The target was the ribonuclease P protein component from Herpetosiphon aurantiacus.

Target sequence: MQRSQRLRSPRDFRRVREGGRTWSHPLLVLSVAPARANRVRCGIVVRKSLGTAVERNRYKRQVREATRLVYDQIRPGWDVIFIVRAGFRTAAWEQIQQAVSRLLQQAQLWHDREQPSQEDRHG

Starting minibinder sequence: GIRGLMFRIARLLAEPNPDLDRVIGYAQQVLRLIYRYGASPAFRRAMNRLFDASIAKDGEAAREAFRAAQRALQ

Co-folded model of the target and the binder:
């Protein structure tokens, strides 16, 4: 996930986490709020009680990668935060990917189309 | 309002095995009202702790945070 696609300021984290809307999954919680720009920014929160600094950084990387894989399928104009839950620690990679996608769909941020067509890839 | 949401949270946390996913929802609604209209720092901090504890499925921490939130409302 590119640096410009990350939610960074404490003020933005508070706006999305506290002022936004929230959906829950056993692995993650998703909070969303409208963005000022026609793009998507993503933040990730891992509570200190969930593990060591090394473990928490690993969870952040996994969520970033899962989000990166579907980034083009997320409706622009939204700031989002994923909050990691305890069940995430033992989740398989496929479960993490599905959690990200399902939460985005529940929040109505998912485009209802597949990856770019083969024509786009051959062009 | 906040009073009604706090009552609903209290009822959930009184259960032996509280439904912390529902607590997440009500706590977030309180936080949204705090964000829009303001509140004491103590109340905001306690509600954030409740939200975080509920995400972590830590019922003991959630009850402690909720009691702190109730005290902050006086």
């Amino acid at each position: 996930m590119q640096r410009s696609q990350r939610l960074r300021s404490p003020r933005d984290f508070r706006r999305v986490r506290e002022g936004g809307r929230t959906w829950s999954h056993p692995l993650l919680v998703l909070s969303v709020a409208p963005a000022r720009a026609n793009r998507v920014r993503c933040g990730i929160v891992v509570r200190k009680s969930l593990g060591t600094a090394v473990e928490r950084n690993r969870y952040k990387r996994q969520v970033r990668e899962a989000t990166r894989l579907v980034y083009d399928q997320i409706r622009p104009g939204w700031d989002v935060i994923f909050i990691v839950r305890a069940g995430f620690r033992t989740a398989a990679w496929e479960q993490i990917q599905q959690a990200v996608s399902r939460l985005l769909q529940q929040a109505q941020l998912w485009h209802d189309r597949e990856q770019p067509s083969q024509e786009d890839r051959h062009g | 309002g906040i009073r009604g949401l706090m009552f609903r949270i209290a009822r959930l946390l009184a259960e032996p095995n509280p439904d912390l996913d529902r607590v997440i929802g009500y706590a977030q609604q309180v936080l949204r009202l705090i964000y829009r209209y303001g509140a004491s720092p103590a109340f905001r901090r306690a509600m954030n702790r409740l939200f975080d504890a509920s995400i972590a499925k830590d019922g003991e921490a959630a009850r402690e945070a909720f009691r702190a939130a109730q005290r902050a409302l006086q």

All structures and binding effects here were predicted from computer models, not measured.

## Variant 1: R32L

In the computational screen, R32L was predicted to weaken binding relative to the starting design, which remained the template, the best design so far. R32, on the binder's second helix, had rested against target G19 and hydrogen-bonded to the backbone of G20, while its own backbone bonded to that of target E18. The leucine variant could not be placed reliably. Leucine's side chain cannot form hydrogen bonds, so it may be a poor partner for exposed backbone.

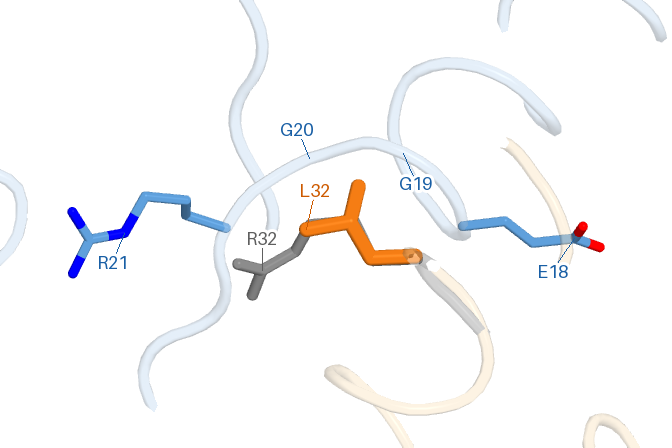
R32L laid onto the template's pose, with the old side chain in gray, the new one in orange and target residues E18 to R21 in blue. Only one of the repeated predictions is pictured each time, with dashes for its possible hydrogen bonds; only those that persist from model to model count as bonds in the text.

## Variant 2: I55D/K57W

Under I55D/K57W, the predicted interaction with the target was disfavoured. I55, on the binder's third helix, had nestled against target V29, I83 and R85, and binder K57, in the following loop, had sat near the like charge of R85. No trustworthy pose emerged. Putting a charged aspartate on a greasy patch is a plausible cause, though the bulky tryptophan could share the blame.

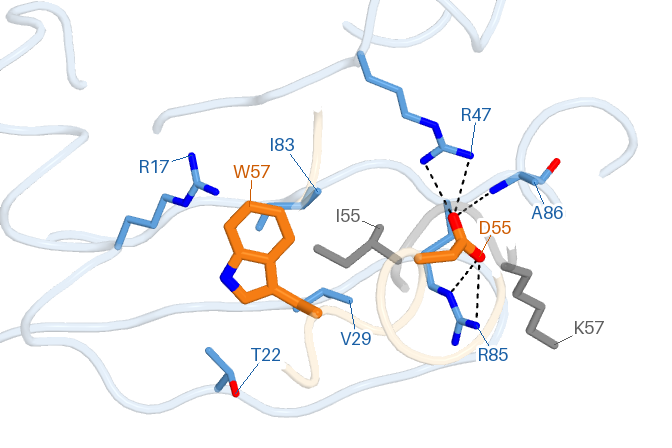
I55D/K57W among target residues including V29, I83 and R85.

## Variant 3: R32Q

With R32Q, binding was expected to decrease relative to the template. Glutamine can donate hydrogen bonds, yet this variant also lacked a dependable pose. Polarity alone was apparently not enough, and arginine's reach or charge may matter along target E18 to G20.

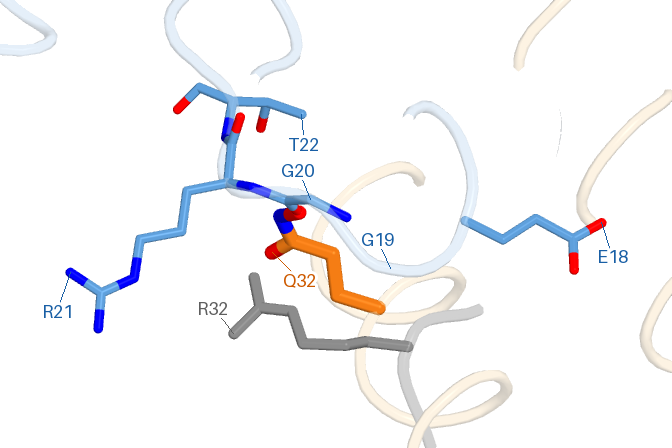
R32Q beside target residues E18 to T22.

## Variant 4: D21Q/N48V

D21Q/N48V was predicted to weaken binding. In the template, D21 on the second helix formed a salt bridge with target R85, and N48 on the third hydrogen-bonded to target R17 and E18. Glutamine lacks the charge for the first job, and valine lacks the polar group for the second. The variant's placement was uncertain, and either loss could have been responsible.

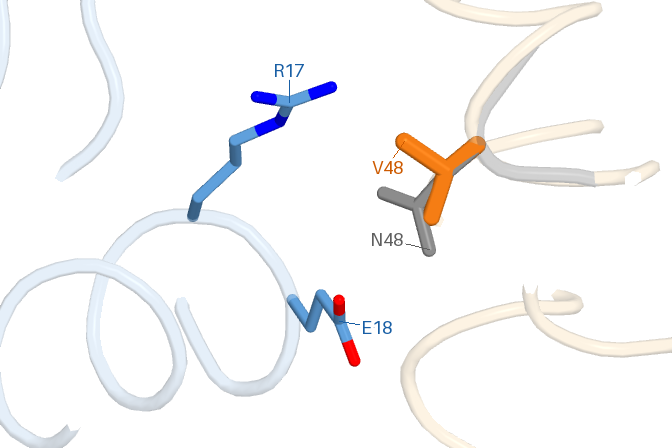
N48V laid onto the template's pose, with target R17 and E18.

## Variant 5: Q28D

Under Q28D, the modelled interaction was disfavoured. Q28 had reached from the binder's second helix to hydrogen-bond with the backbone of target E18 and G20, while leaning on T22. The new contacts could not be established, but aspartate is shorter and has no amide to donate hydrogen bonds, so it probably suits backbone carbonyls badly.

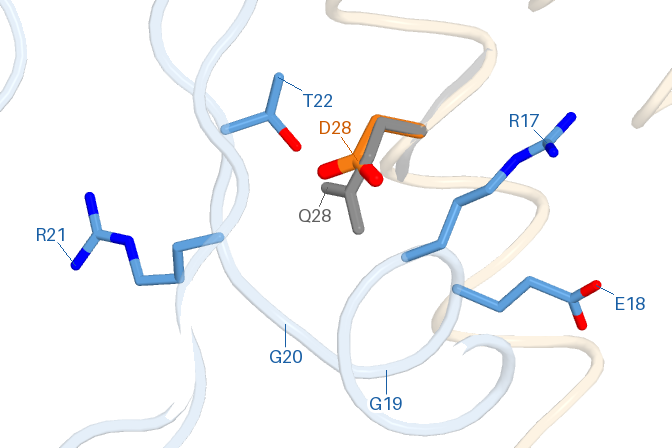
Q28D laid onto the template's pose, with target residues R17 to T22.

## Variant 6: G59L

With G59L, binding was expected to increase greatly, and this variant became the template. Position 59 lies on the binder's fourth helix, and neither glycine nor leucine made lasting contact with the target, so contacts do not explain the gain. Leucine favours a helix far more than glycine does and may have steadied the binder's fold.

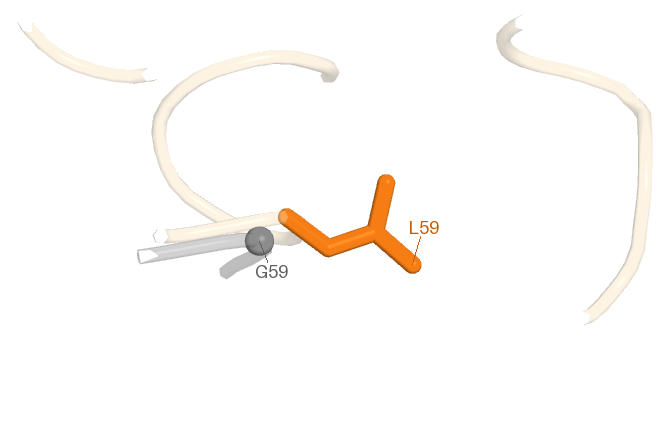
G59L on the binder, with no target residue close enough to be drawn.

## Variant 7: N48H

The screen predicted that N48H would weaken binding sharply against the new template. Asparagine had hydrogen-bonded to target R17 and E18, whereas histidine yielded no convincing bound arrangement. Histidine can form hydrogen bonds too, but its larger ring may put the donor and acceptor out of position.

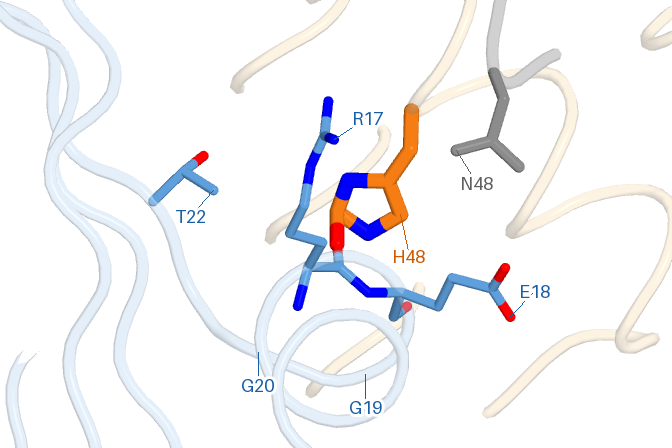
N48H near target residues including R17 and E18.

## Variant 8: R32G/N48D

Under R32G/N48D, the predicted interaction was strongly disfavoured. Binder R32 had lain along target E18 to G20, near the like charge of R21, and binder N48 had bonded to target R17 and E18. Both edits thus altered the grip on one short stretch, removing a side chain and introducing an acid. The complex could not be modelled with confidence, and the effects could not be separated here.

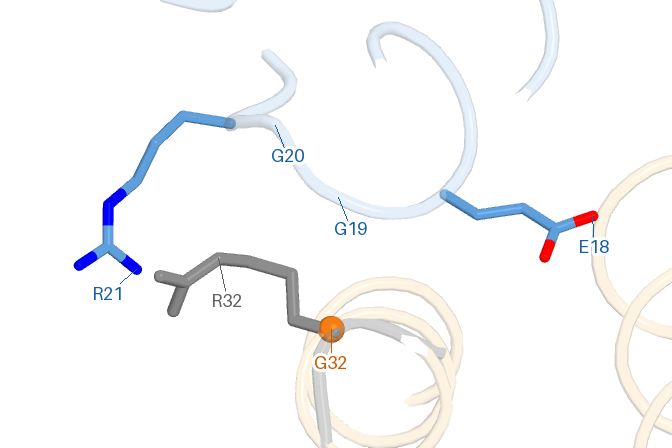
R32G laid onto the template's pose, with target residues E18 to R21.

## Variant 9: A56D

Once A56D was introduced, binding was expected to rise far above the template's. Alanine, on the binder's third helix, had only grazed R47 in a target loop, whereas aspartate formed a salt bridge with it. Giving that nearby positive charge a partner most likely explains the gain. A56D was carried forward with G59L.

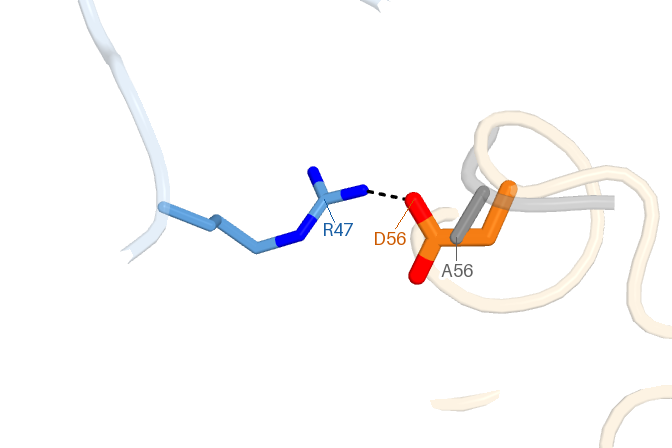
A56D beside target R47.

## Variant 10: Q28S/K57E

Q28S/K57E was predicted to weaken binding substantially. Binder Q28 had hydrogen-bonded to the backbone of target R17, E18 and G20. Serine lost those bonds, though it stayed against target T22 and gained a hydrogen bond to it, and binder R32 picked up contact with target R21. Binder position 57 only brushed target R85 as either lysine or glutamate. Serine's short reach is the likelier cause, but it was not tested alone.

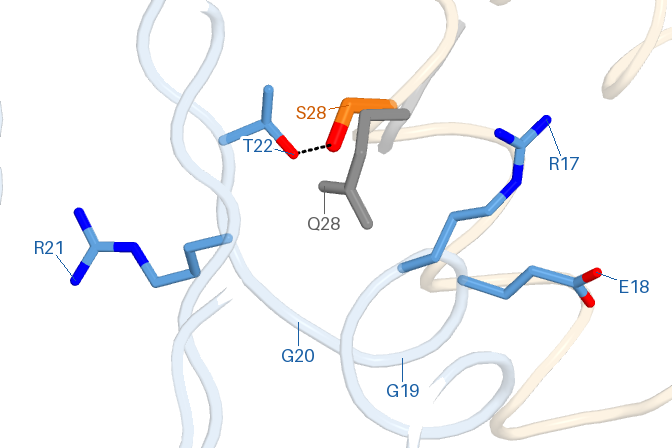
Q28S beside target residues R17 to T22.

## Variant 11: R8P/I55V

Under R8P/I55V, the modelled interaction was favoured, and both edits joined the template. Valine kept isoleucine's contacts with target V29 and R85, including the backbone hydrogen bond to R85, but no longer reached I83. Elsewhere, binder R32 settled against target G20, and binder N48 against target E18.

Position 8, on the binder's first helix, had no persistent target contact before or after. A smaller hydrophobic residue at 55 may have let the binder seat differently, or proline may have reshaped the first helix, so neither edit can take the credit alone.

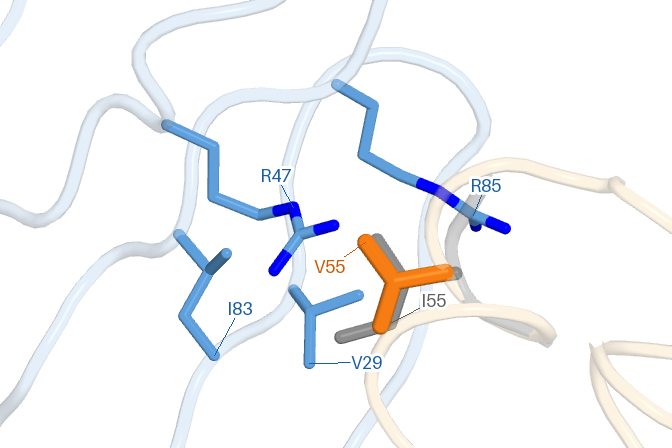
I55V with target V29, R47, I83 and R85.

## Variant 12: F51G/D52G

With F51G/D52G, binding was expected to fall far below the template's. On the binder's third helix, F51 had pressed against target R17, T22 and I83, while D52 formed a salt bridge with target R47. The variant had no well-defined pose. Adjacent glycines remove both the ring and the charge and can loosen a helix, and any of these could have contributed.

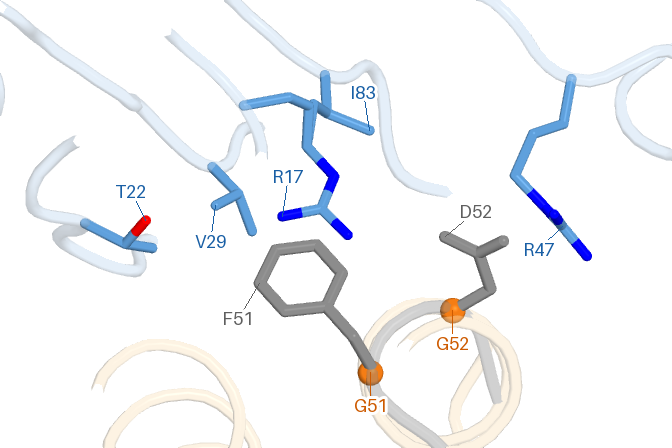
F51G/D52G laid onto the template's pose, with target R17, T22, V29, R47 and I83.

## Variant 13: N48D

In the screen, N48D alone was predicted to weaken binding severely. Asparagine had hydrogen-bonded to target R17 and E18 and lain against the latter, while the aspartate variant could not be positioned reliably. Aspartate has nearly the same shape, but it replaces a hydrogen-bond donor with a negative charge that probably repels E18. Together with the valine and histidine variants, this suggested a need for a small, neutral amide.

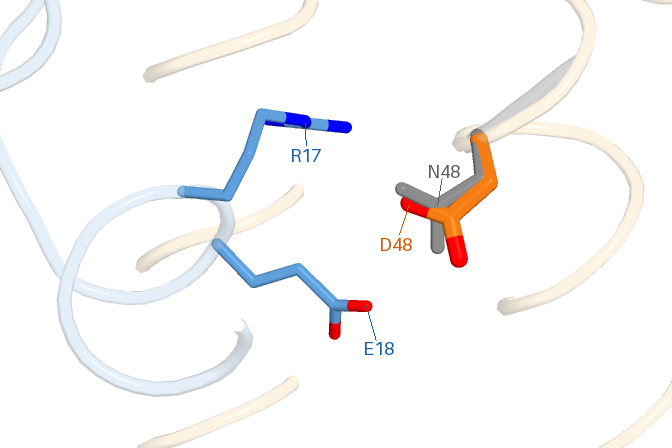
N48D laid onto the template's pose, with target R17 and E18.

## Variant 14: I34M/R44S

Under I34M/R44S, the predicted interaction was heavily disfavoured. R44, on the binder's third helix, had formed a salt bridge with target E18 and rested against target R14 despite their like charges. Serine kept neither contact. Binder L31 gained contact with E18, but binder R32 and N48 lost their close fit against target G20 and E18, respectively. Position 34, on the binder's second helix, made no consistent target contact either way, so the lost salt bridge is the leading explanation, although methionine could have acted through the fold.

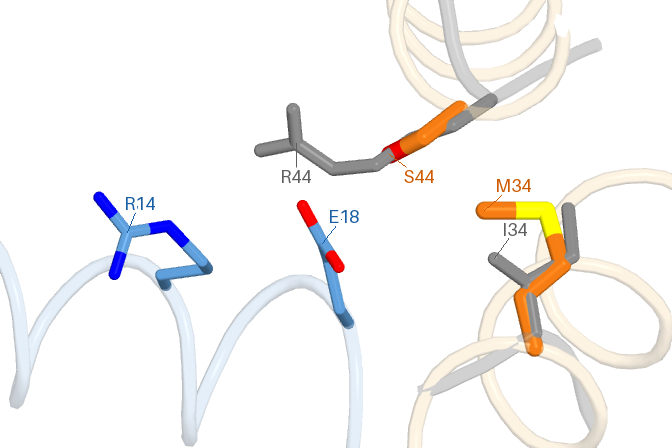
I34M/R44S with target R14 and E18.

## Variant 15: Q28Y

With Q28Y, binding was expected to drop steeply. Glutamine had hydrogen-bonded along the backbone of target R17, E18 and G20, and tyrosine gave no credible pose. Its rigid ring probably cannot reproduce that fit. As with aspartate and serine, the variant lacked an amide held at glutamine's length.

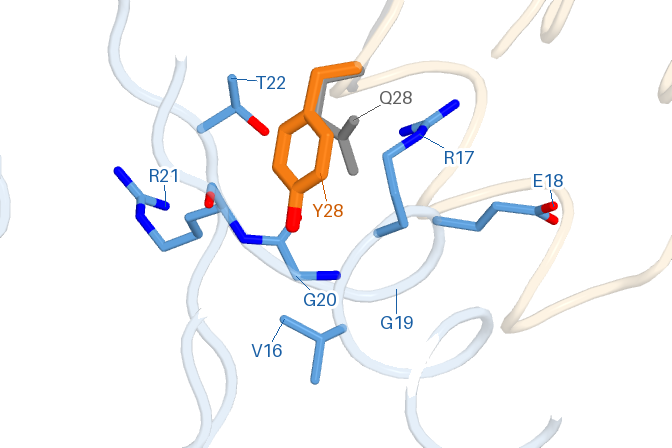
Q28Y laid onto the template's pose, with target residues V16 to T22.

## Variant 16: R32P

R32P was predicted to weaken binding greatly. Arginine had stretched across target G19, G20 and R21, with a backbone-to-backbone hydrogen bond to E18. Proline lost that bond and only skimmed E18 to G20, and a new contact between binder L31 and target E18 did not compensate. Proline may have distorted the second helix, but the other replacements at 32 suggest that losing arginine was costly in itself.

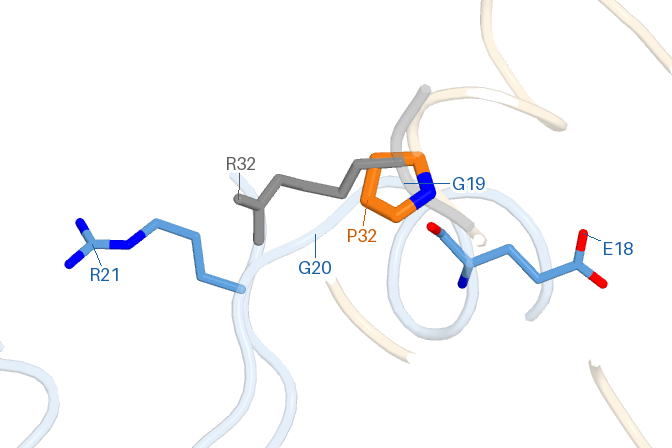
R32P beside target residues E18 to R21.

## Variant 17: I24N

Under I24N, the modelled interaction was strongly disfavoured. I24, on the binder's second helix, had made only glancing contact with target T22, S24, V29 and R85, and the variant's bound position was unresolved. Such light contacts do not explain so large a loss. Isoleucine may help shield the hydrophobic patch around target V29 or support the binder's own packing, roles that asparagine would fill poorly.

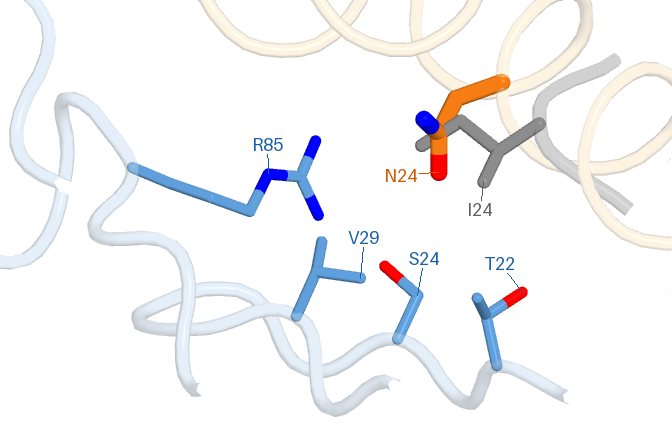
I24N with target T22, S24, V29 and R85.

## The overall best design

Variant 11 was the best overall. It carried R8P/I55V/A56D/G59L and was predicted to bind far better than the starting design, with a confidently modelled interface.

Final sequence: GIRGLMFPIARLLAEPNPDLDRVIGYAQQVLRLIYRYGASPAFRRAMNRLFDASVDKDLEAAREAFRAAQRALQ

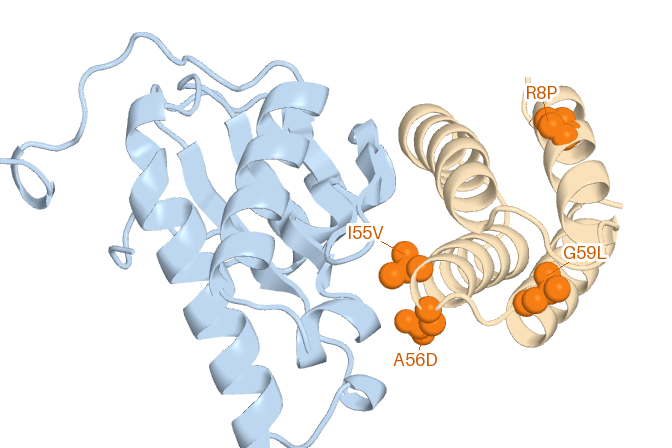
The whole final complex, with the target in pale blue, the binder in pale orange and side chains that differ from the start as orange spheres.

## What this target wants from a binder

The predictions favour a precise polar fit to the target's stretch from R17 to T22, where a helix gives way to a loop and then a strand. On the binder, that means glutamine at 28 to bond with the backbone, arginine at 32 to lie along it and asparagine at 48 to meet target R17 and E18. Arginine at 44 probably matters as the charge partner of E18. Binder Y35 also rested on the target's helix, but was never varied.

Target R47 and R85 appear to call for acids. The clearest evidence was for binder D56, which paired with R47. Binder D52 and D21 paired with R47 and R85, respectively, but were changed only alongside other residues. Around target V29 and I83, the predictions favour hydrophobic binder side chains: phenylalanine at 51, valine or isoleucine at 55 and isoleucine at 24. Away from the interface, they strongly prefer leucine to glycine at 59.

The edits to avoid, on these predictions, are those that replace the amides at 28 and 48, give up arginine at 32, strip the third helix of its contacting side chains or put polar groups on the hydrophobic patch.